# Fitting a nanobody to a strand surface of THEM4

How does a binder grip a protein surface where oily side chains sit among charges of both signs? It has to cover the hydrophobic patches without burying a charge or a hydrogen-bonding group that lacks a partner. That is the problem posed by this site, a stretch of strands and adjoining loops on the acyl-coenzyme A thioesterase THEM4 from Vibrio. All structures and binding effects here are computed, and none is measured.

The target, possibly one domain of the protein: MFIHTPINHQQCAVCCQPFFNSHSVIQFRVMSDGGVLGEIVATEKVQGYQGVMQGGAISALHDTAMTHCLFSRNVCAMTAQLNVRFIKPVPLHTLIQVEAHCVKSKRGLYVLQSSIFINGQCYSTAEAKFMEHRCTA

The starting nanobody: DVQLQESGGGLVQAGGSLRLSCAASGSLSGFWFPGWWRQAPGKEREFVARINNVGSTRLADSVKGRFTISIDSAENTLALQMNRLKPEDTAVYYCFAFKDGEYWGQGTQVTVSS

Residues are numbered sequentially along each chain, without an antibody numbering scheme. Each step mutates the best nanobody so far, called the parent sequence, and is compared with it. Target residues are always marked as such, and all others belong to the nanobody.

## Step 1: D100->N and E102->A

What happens when D100->N and E102->A remove two acids from CDR3? Predicted binding is far weaker, and the parent sequence stays. Originally, the backbone of D100 hydrogen-bonds to target R85, and E102 forms a salt bridge with target K88. The variant has no reliable pose. Alanine cannot form that bridge, a plausible cost, though the two mutations cannot be separated.

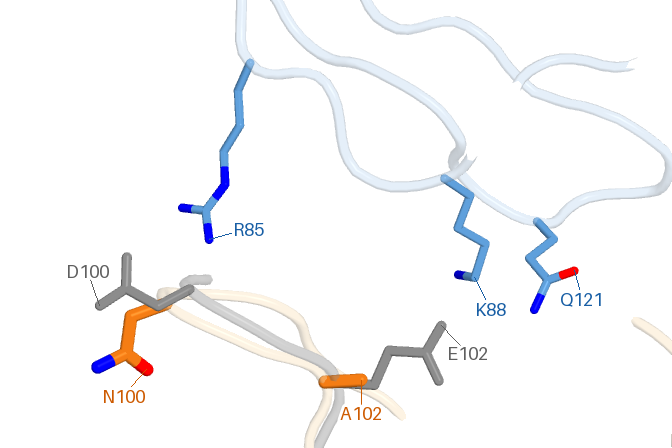
D100->N and E102->A are laid onto the parent pose near target R85, K88 and Q121, with old side chains gray, new ones orange and target residues blue. Dashes in these pictures mark polar contacts in a single prediction; only those that persist from model to model count as bonds in the text.

## Step 2: S56->A, F98->L and D100->S

How do S56->A in CDR2 and F98->L and D100->S in CDR3 fare? Together they are predicted to be beneficial, and become part of the parent sequence. A56 gives up serine's hydrogen bond to target D33 but still touches it, and L98 rests against target I87 as phenylalanine did. S100 keeps the backbone hydrogen bond to target R85, and K99 adds another. Smaller side chains may let CDR3 settle closer, but no single mutation can take the credit.

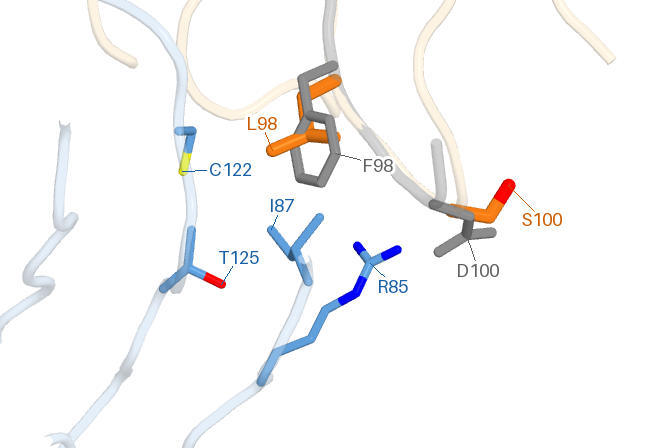
F98->L and D100->S are shown with target R85, I87, C122 and T125.

## Step 3: F33->L

What does F33->L do in CDR1? The modelled interaction gets weaker, so the mutation is dropped. F33 lies against target F117, C122 and T125, and leucine keeps all but T125. Elsewhere, L98 reaches target C122, while N53 loses a hydrogen bond to target H101. In this parent sequence, the losses apparently outweigh the gain.

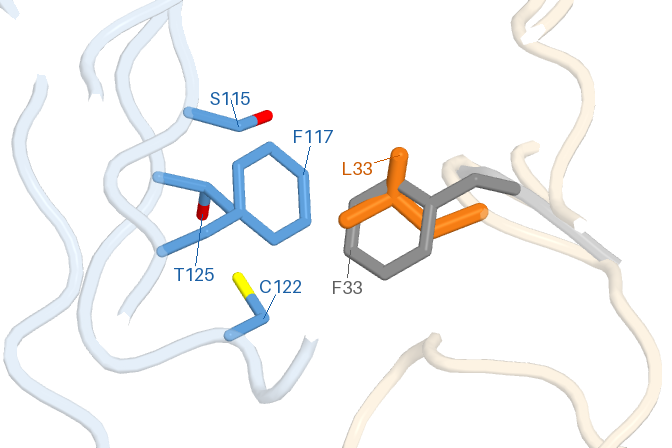
F33->L is shown with target S115, F117, C122 and T125.

## Step 4: R58->Q

How does the design respond to R58->Q in CDR2? This is expected to reduce affinity sharply, and R58 stays. The arginine lies against target M31 and E99 and forms salt bridges with target D33 and E99. With glutamine, no dependable pose emerges. A shorter, neutral side chain probably serves this acidic patch poorly.

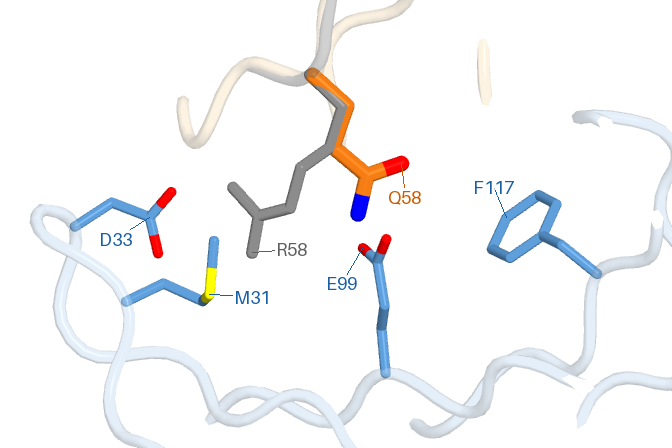
R58->Q is laid onto the parent pose beside target M31, D33, E99 and F117.

## Step 5: R50->M, R58->Y and E102->Q

What follows from R50->M and R58->Y in CDR2, with E102->Q in CDR3? The variant is a much poorer predicted binder and is discarded. R50 normally pairs with target E99 and leans on target F117. All three replacements are neutral, so none can form its predecessor's salt bridges, which may be why the model finds no convincing placement.

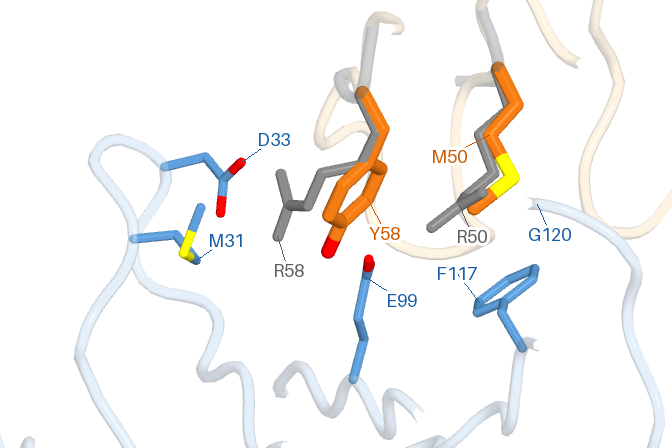
R58->Y and R50->M are laid onto the parent pose near target M31, D33, E99, F117 and G120.

## Step 6: W32->F, F33->L and A56->S

Where do W32->F and F33->L in CDR1, plus A56->S in CDR2, lead? Predicted binding is much weaker, leaving the parent sequence unchanged. W32 covers target Q113 and T125, F33 sits on the patch around target F117, and A56 touches target D33. The variant's pose is uncertain. Shrinking adjacent aromatics may remove too much surface, though their separate effects are unknown.

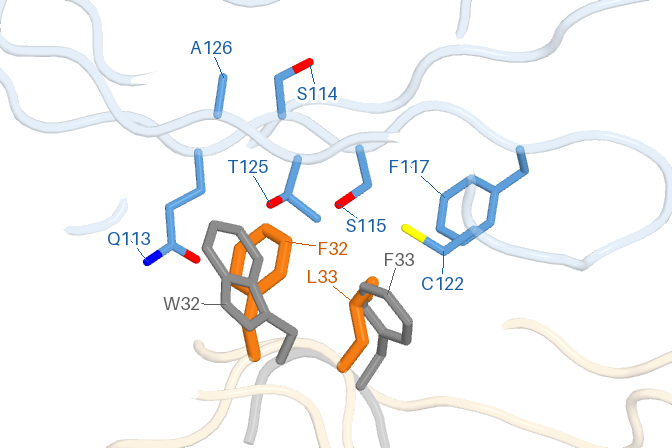
W32->F and F33->L are shown with target Q113, S114, S115, F117, C122, T125 and A126.

## Step 7: P34->L and G101->D

What is the effect of P34->L in CDR1 and G101->D in CDR3? The pair is expected to enhance affinity and is carried forward. Neither proline nor leucine at 34 makes lasting contact with the target, and position 101 only grazes target R85 before and after. N52 even loses its packing against target H101. The contacts do not explain this gain.

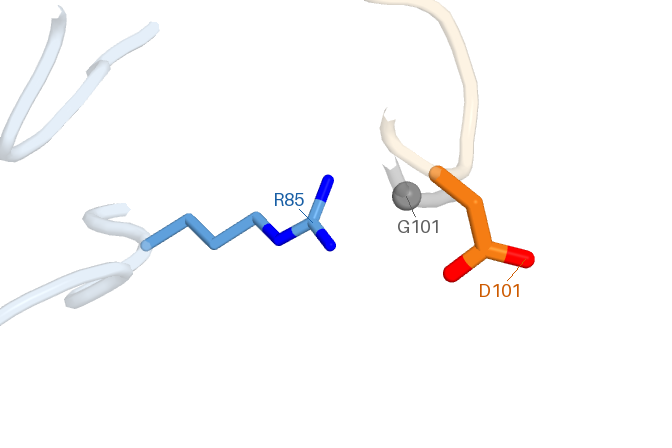
G101->D is shown beside target R85.

## Step 8: R50->T, R58->L and L98->S

How do R50->T and R58->L in CDR2 combine with L98->S in CDR3? They are predicted to be strongly deleterious and are not kept. No trustworthy pose remains. The arginines that pair with target D33 and E99 are gone, and a small polar residue replaces the leucine against target I87. Either loss could contribute.

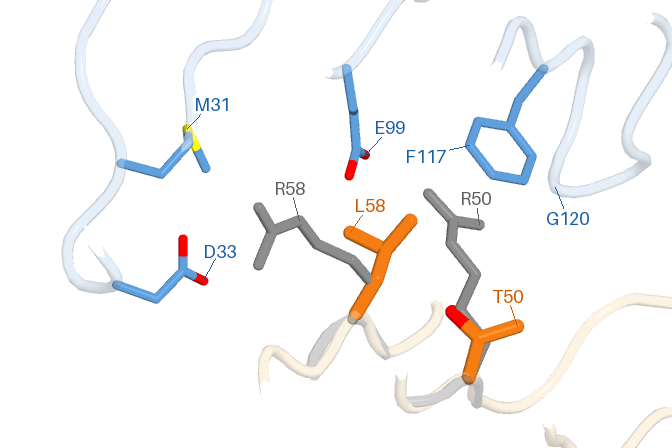
R58->L and R50->T are laid onto the parent pose near target M31, D33, E99, F117 and G120.

## Step 9: R50->H, S100->R and E102->D

What comes of R50->H in CDR2, with S100->R and E102->D in CDR3? The modelled interaction gets far weaker, so the parent sequence stands. Without a reliable pose, the causes are guesses. Histidine is shorter than arginine and mostly uncharged, a poor match for target E99. R100 could repel target R85, and D102 may fall short of target K88.

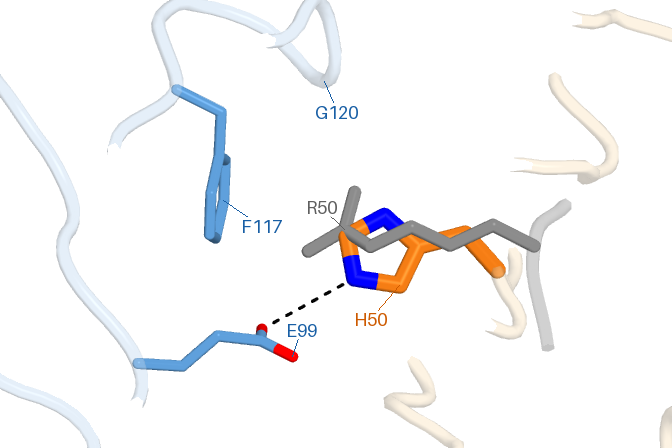
R50->H is shown with target E99, F117 and G120.

## Step 10: R58->H and L98->Y

How do the rings introduced by R58->H in CDR2 and L98->Y in CDR3 perform? This variant is a poorer predicted binder and is set aside. Y98 keeps contact with target I87 and adds target T125. H58, however, merely brushes target Q97, giving up arginine's hold on target M31, D33 and E99. A pose can therefore survive without R58, but the lost salt bridges probably outweigh any added packing.

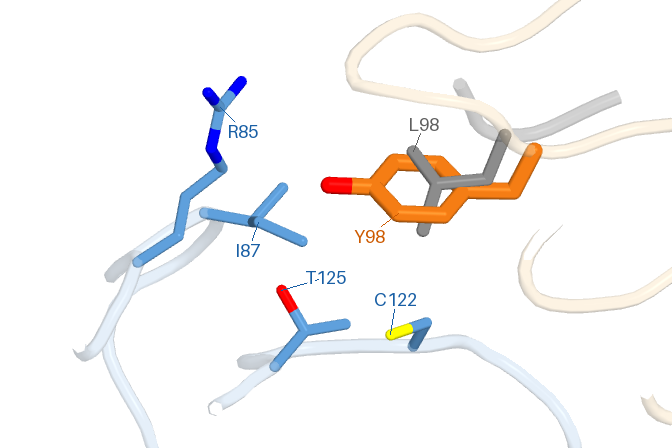
L98->Y is shown with target R85, I87, C122 and T125.

## Step 11: R50->K and L98->R

What about R50->K in CDR2 together with L98->R in CDR3? Predicted binding is far weaker, and both are rejected. The variant cannot be placed with confidence. Lysine keeps the charge facing target E99 but lacks arginine's flat guanidinium group, which may suit target F117. R98 would bring a charge against hydrophobic target I87, so lysine may not be at fault.

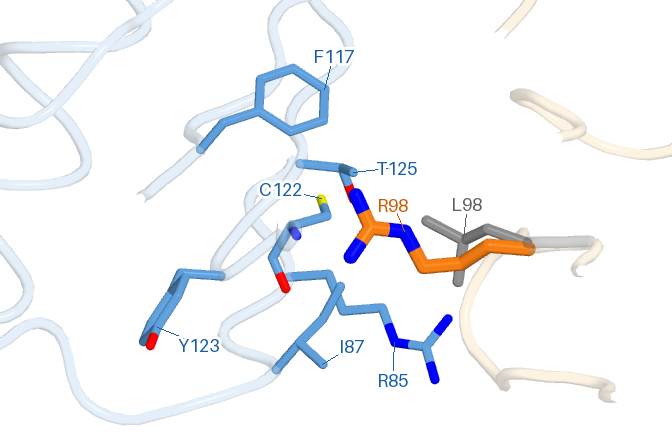
L98->R is laid onto the parent pose near target R85, I87, F117, C122, Y123 and T125.

## Step 12: F33->Y and N52->D

What do F33->Y in CDR1 and N52->D in CDR2 bring? They are expected to reduce affinity and are left behind. Y33 hydrogen-bonds to target S115 and packs against it and target F117, but loses phenylalanine's contact with target C122. D52, like asparagine, only skims target H101, and R58 slips off target M31. The new hydrogen bond seems not to repay the other changes.

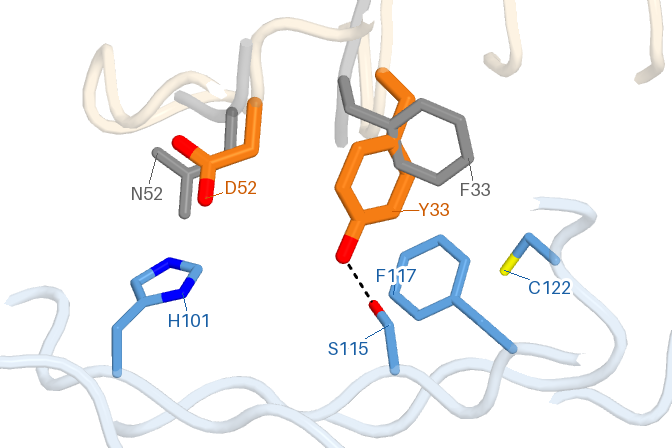
F33->Y and N52->D are shown with target H101, S115, F117 and C122.

## Step 13: V54->L and D101->G

What results from V54->L in CDR2 and the reversion D101->G in CDR3? The modelled interaction gets stronger, giving a new parent sequence. V54 touches only target H101, whereas leucine also reaches target V103 and Q113. F33 gains contact with target S115 and A56 with target H101, although N53 loses its hydrogen bond to that histidine. Position 101 still scarcely meets target R85. Leucine's wider packing is the likelier explanation, but it is not tested alone.

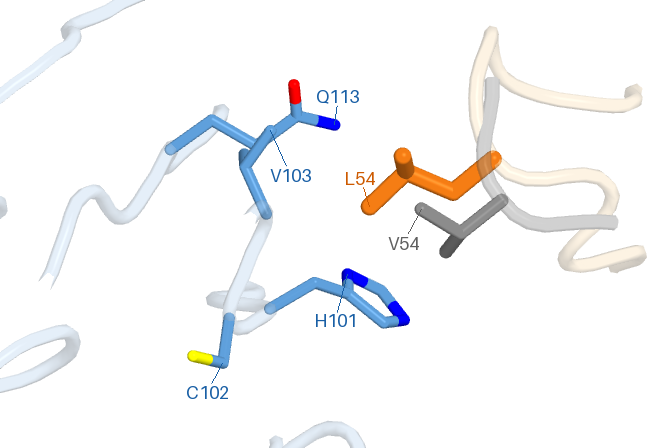
V54->L is shown with target H101, C102, V103 and Q113.

## Step 14: N53->R and S100->T

How do N53->R in CDR2 and S100->T in CDR3 turn out? They are predicted to be highly deleterious, and neither is adopted. N53 hydrogen-bonds to target Q113, which arginine hardly touches, and L54 loses its contact there too. T100 preserves the backbone hydrogen bond to target R85. That suggests the trouble lies in CDR2, without clearing threonine.

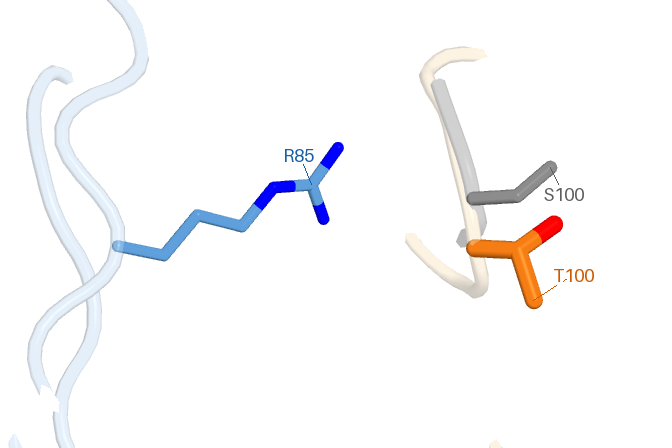
S100->T is shown beside target R85.

## Step 15: L54->Y and A56->D

What happens with L54->Y and A56->D, both in CDR2? The result is a far poorer predicted binder, so the parent sequence is retained. No credible pose is found. Tyrosine may be too bulky for leucine's place among target H101, V103 and Q113. Aspartate would replace an alanine that touches target D33, probably bringing like charges together.

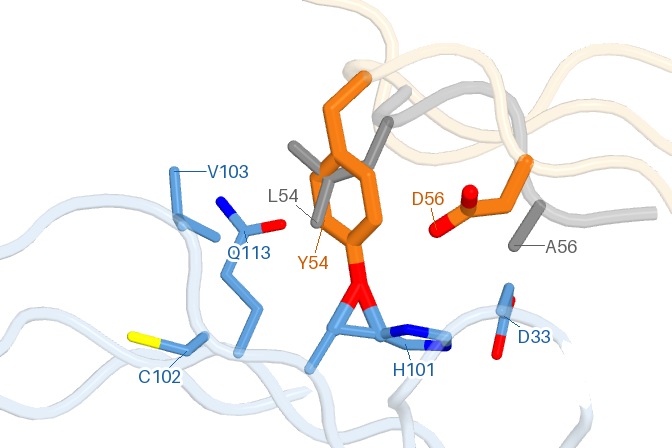
L54->Y and A56->D are shown with target D33, H101, C102, V103 and Q113.

## Step 16: F33->L

How does F33->L fare in the current parent sequence? Predicted binding is stronger, and the mutation is kept. Leucine holds on to target F117 and C122 and gives up target S115, which does not explain the gain. The same mutation was deleterious in step 3, and the two parent sequences differ only by P34->L and V54->L. One or both evidently change which side chain suits position 33.

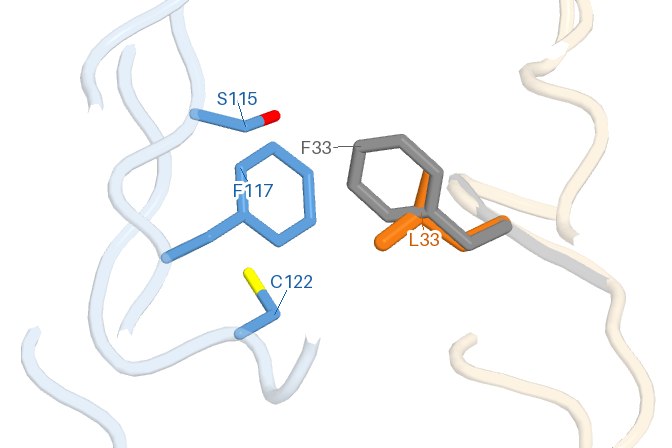
F33->L is shown with target S115, F117 and C122.

## The resulting design and what the target favors

Step 16 gives the best design, a far better predicted binder than the start, with a confidently modelled interface. It carries F33->L, P34->L, V54->L, S56->A, F98->L and D100->S.

Its sequence: DVQLQESGGGLVQAGGSLRLSCAASGSLSGFWLLGWWRQAPGKEREFVARINNLGATRLADSVKGRFTISIDSAENTLALQMNRLKPEDTAVYYCFALKSGEYWGQGTQVTVSS

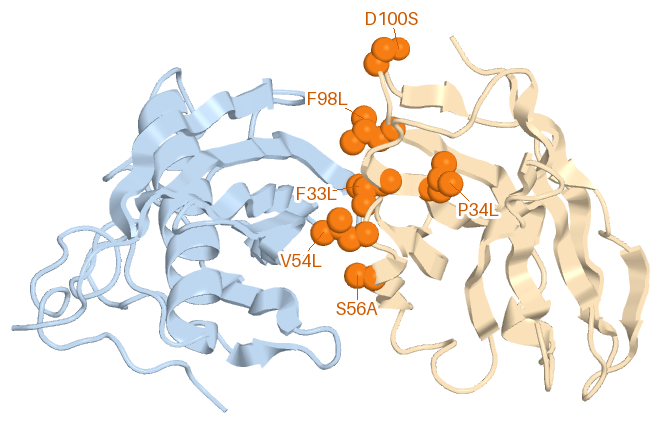
The whole final complex shows the target in pale blue and the nanobody in pale orange, with side chains that differ from the start as orange spheres.

The predictions favor arginines at 50 and 58, facing the acidic patch of target E99 and D33, and glutamate at 102, facing target K88. Every variant that replaces one of these is a poorer predicted binder, although only R58 is tested alone.

Around those charges, the predictions favor moderately sized hydrophobic side chains: leucine at 54 against target H101, V103 and Q113, and at 98 against target I87 and C122. Position 33 covers target F117 and C122, with leucine preferred to phenylalanine only in the later background. Leucine at 34 comes along without a steady contact of its own.

W32 spans target Q113, T125 and A126 and hydrogen-bonds to target S115, while N53 hydrogen-bonds to target Q113. Framework residues W37 and F47, never varied, lie against target G120. Small residues appear to suit 56 and 100, and the backbone at 99 and 100 holds target R85.

On the evidence of combined mutations, the predictions argue against an acid at 56, arginine at 53 or 100, tyrosine at 54, and serine or arginine at 98. Above all, they discourage giving up the salt bridges, even where the variant gains packing elsewhere.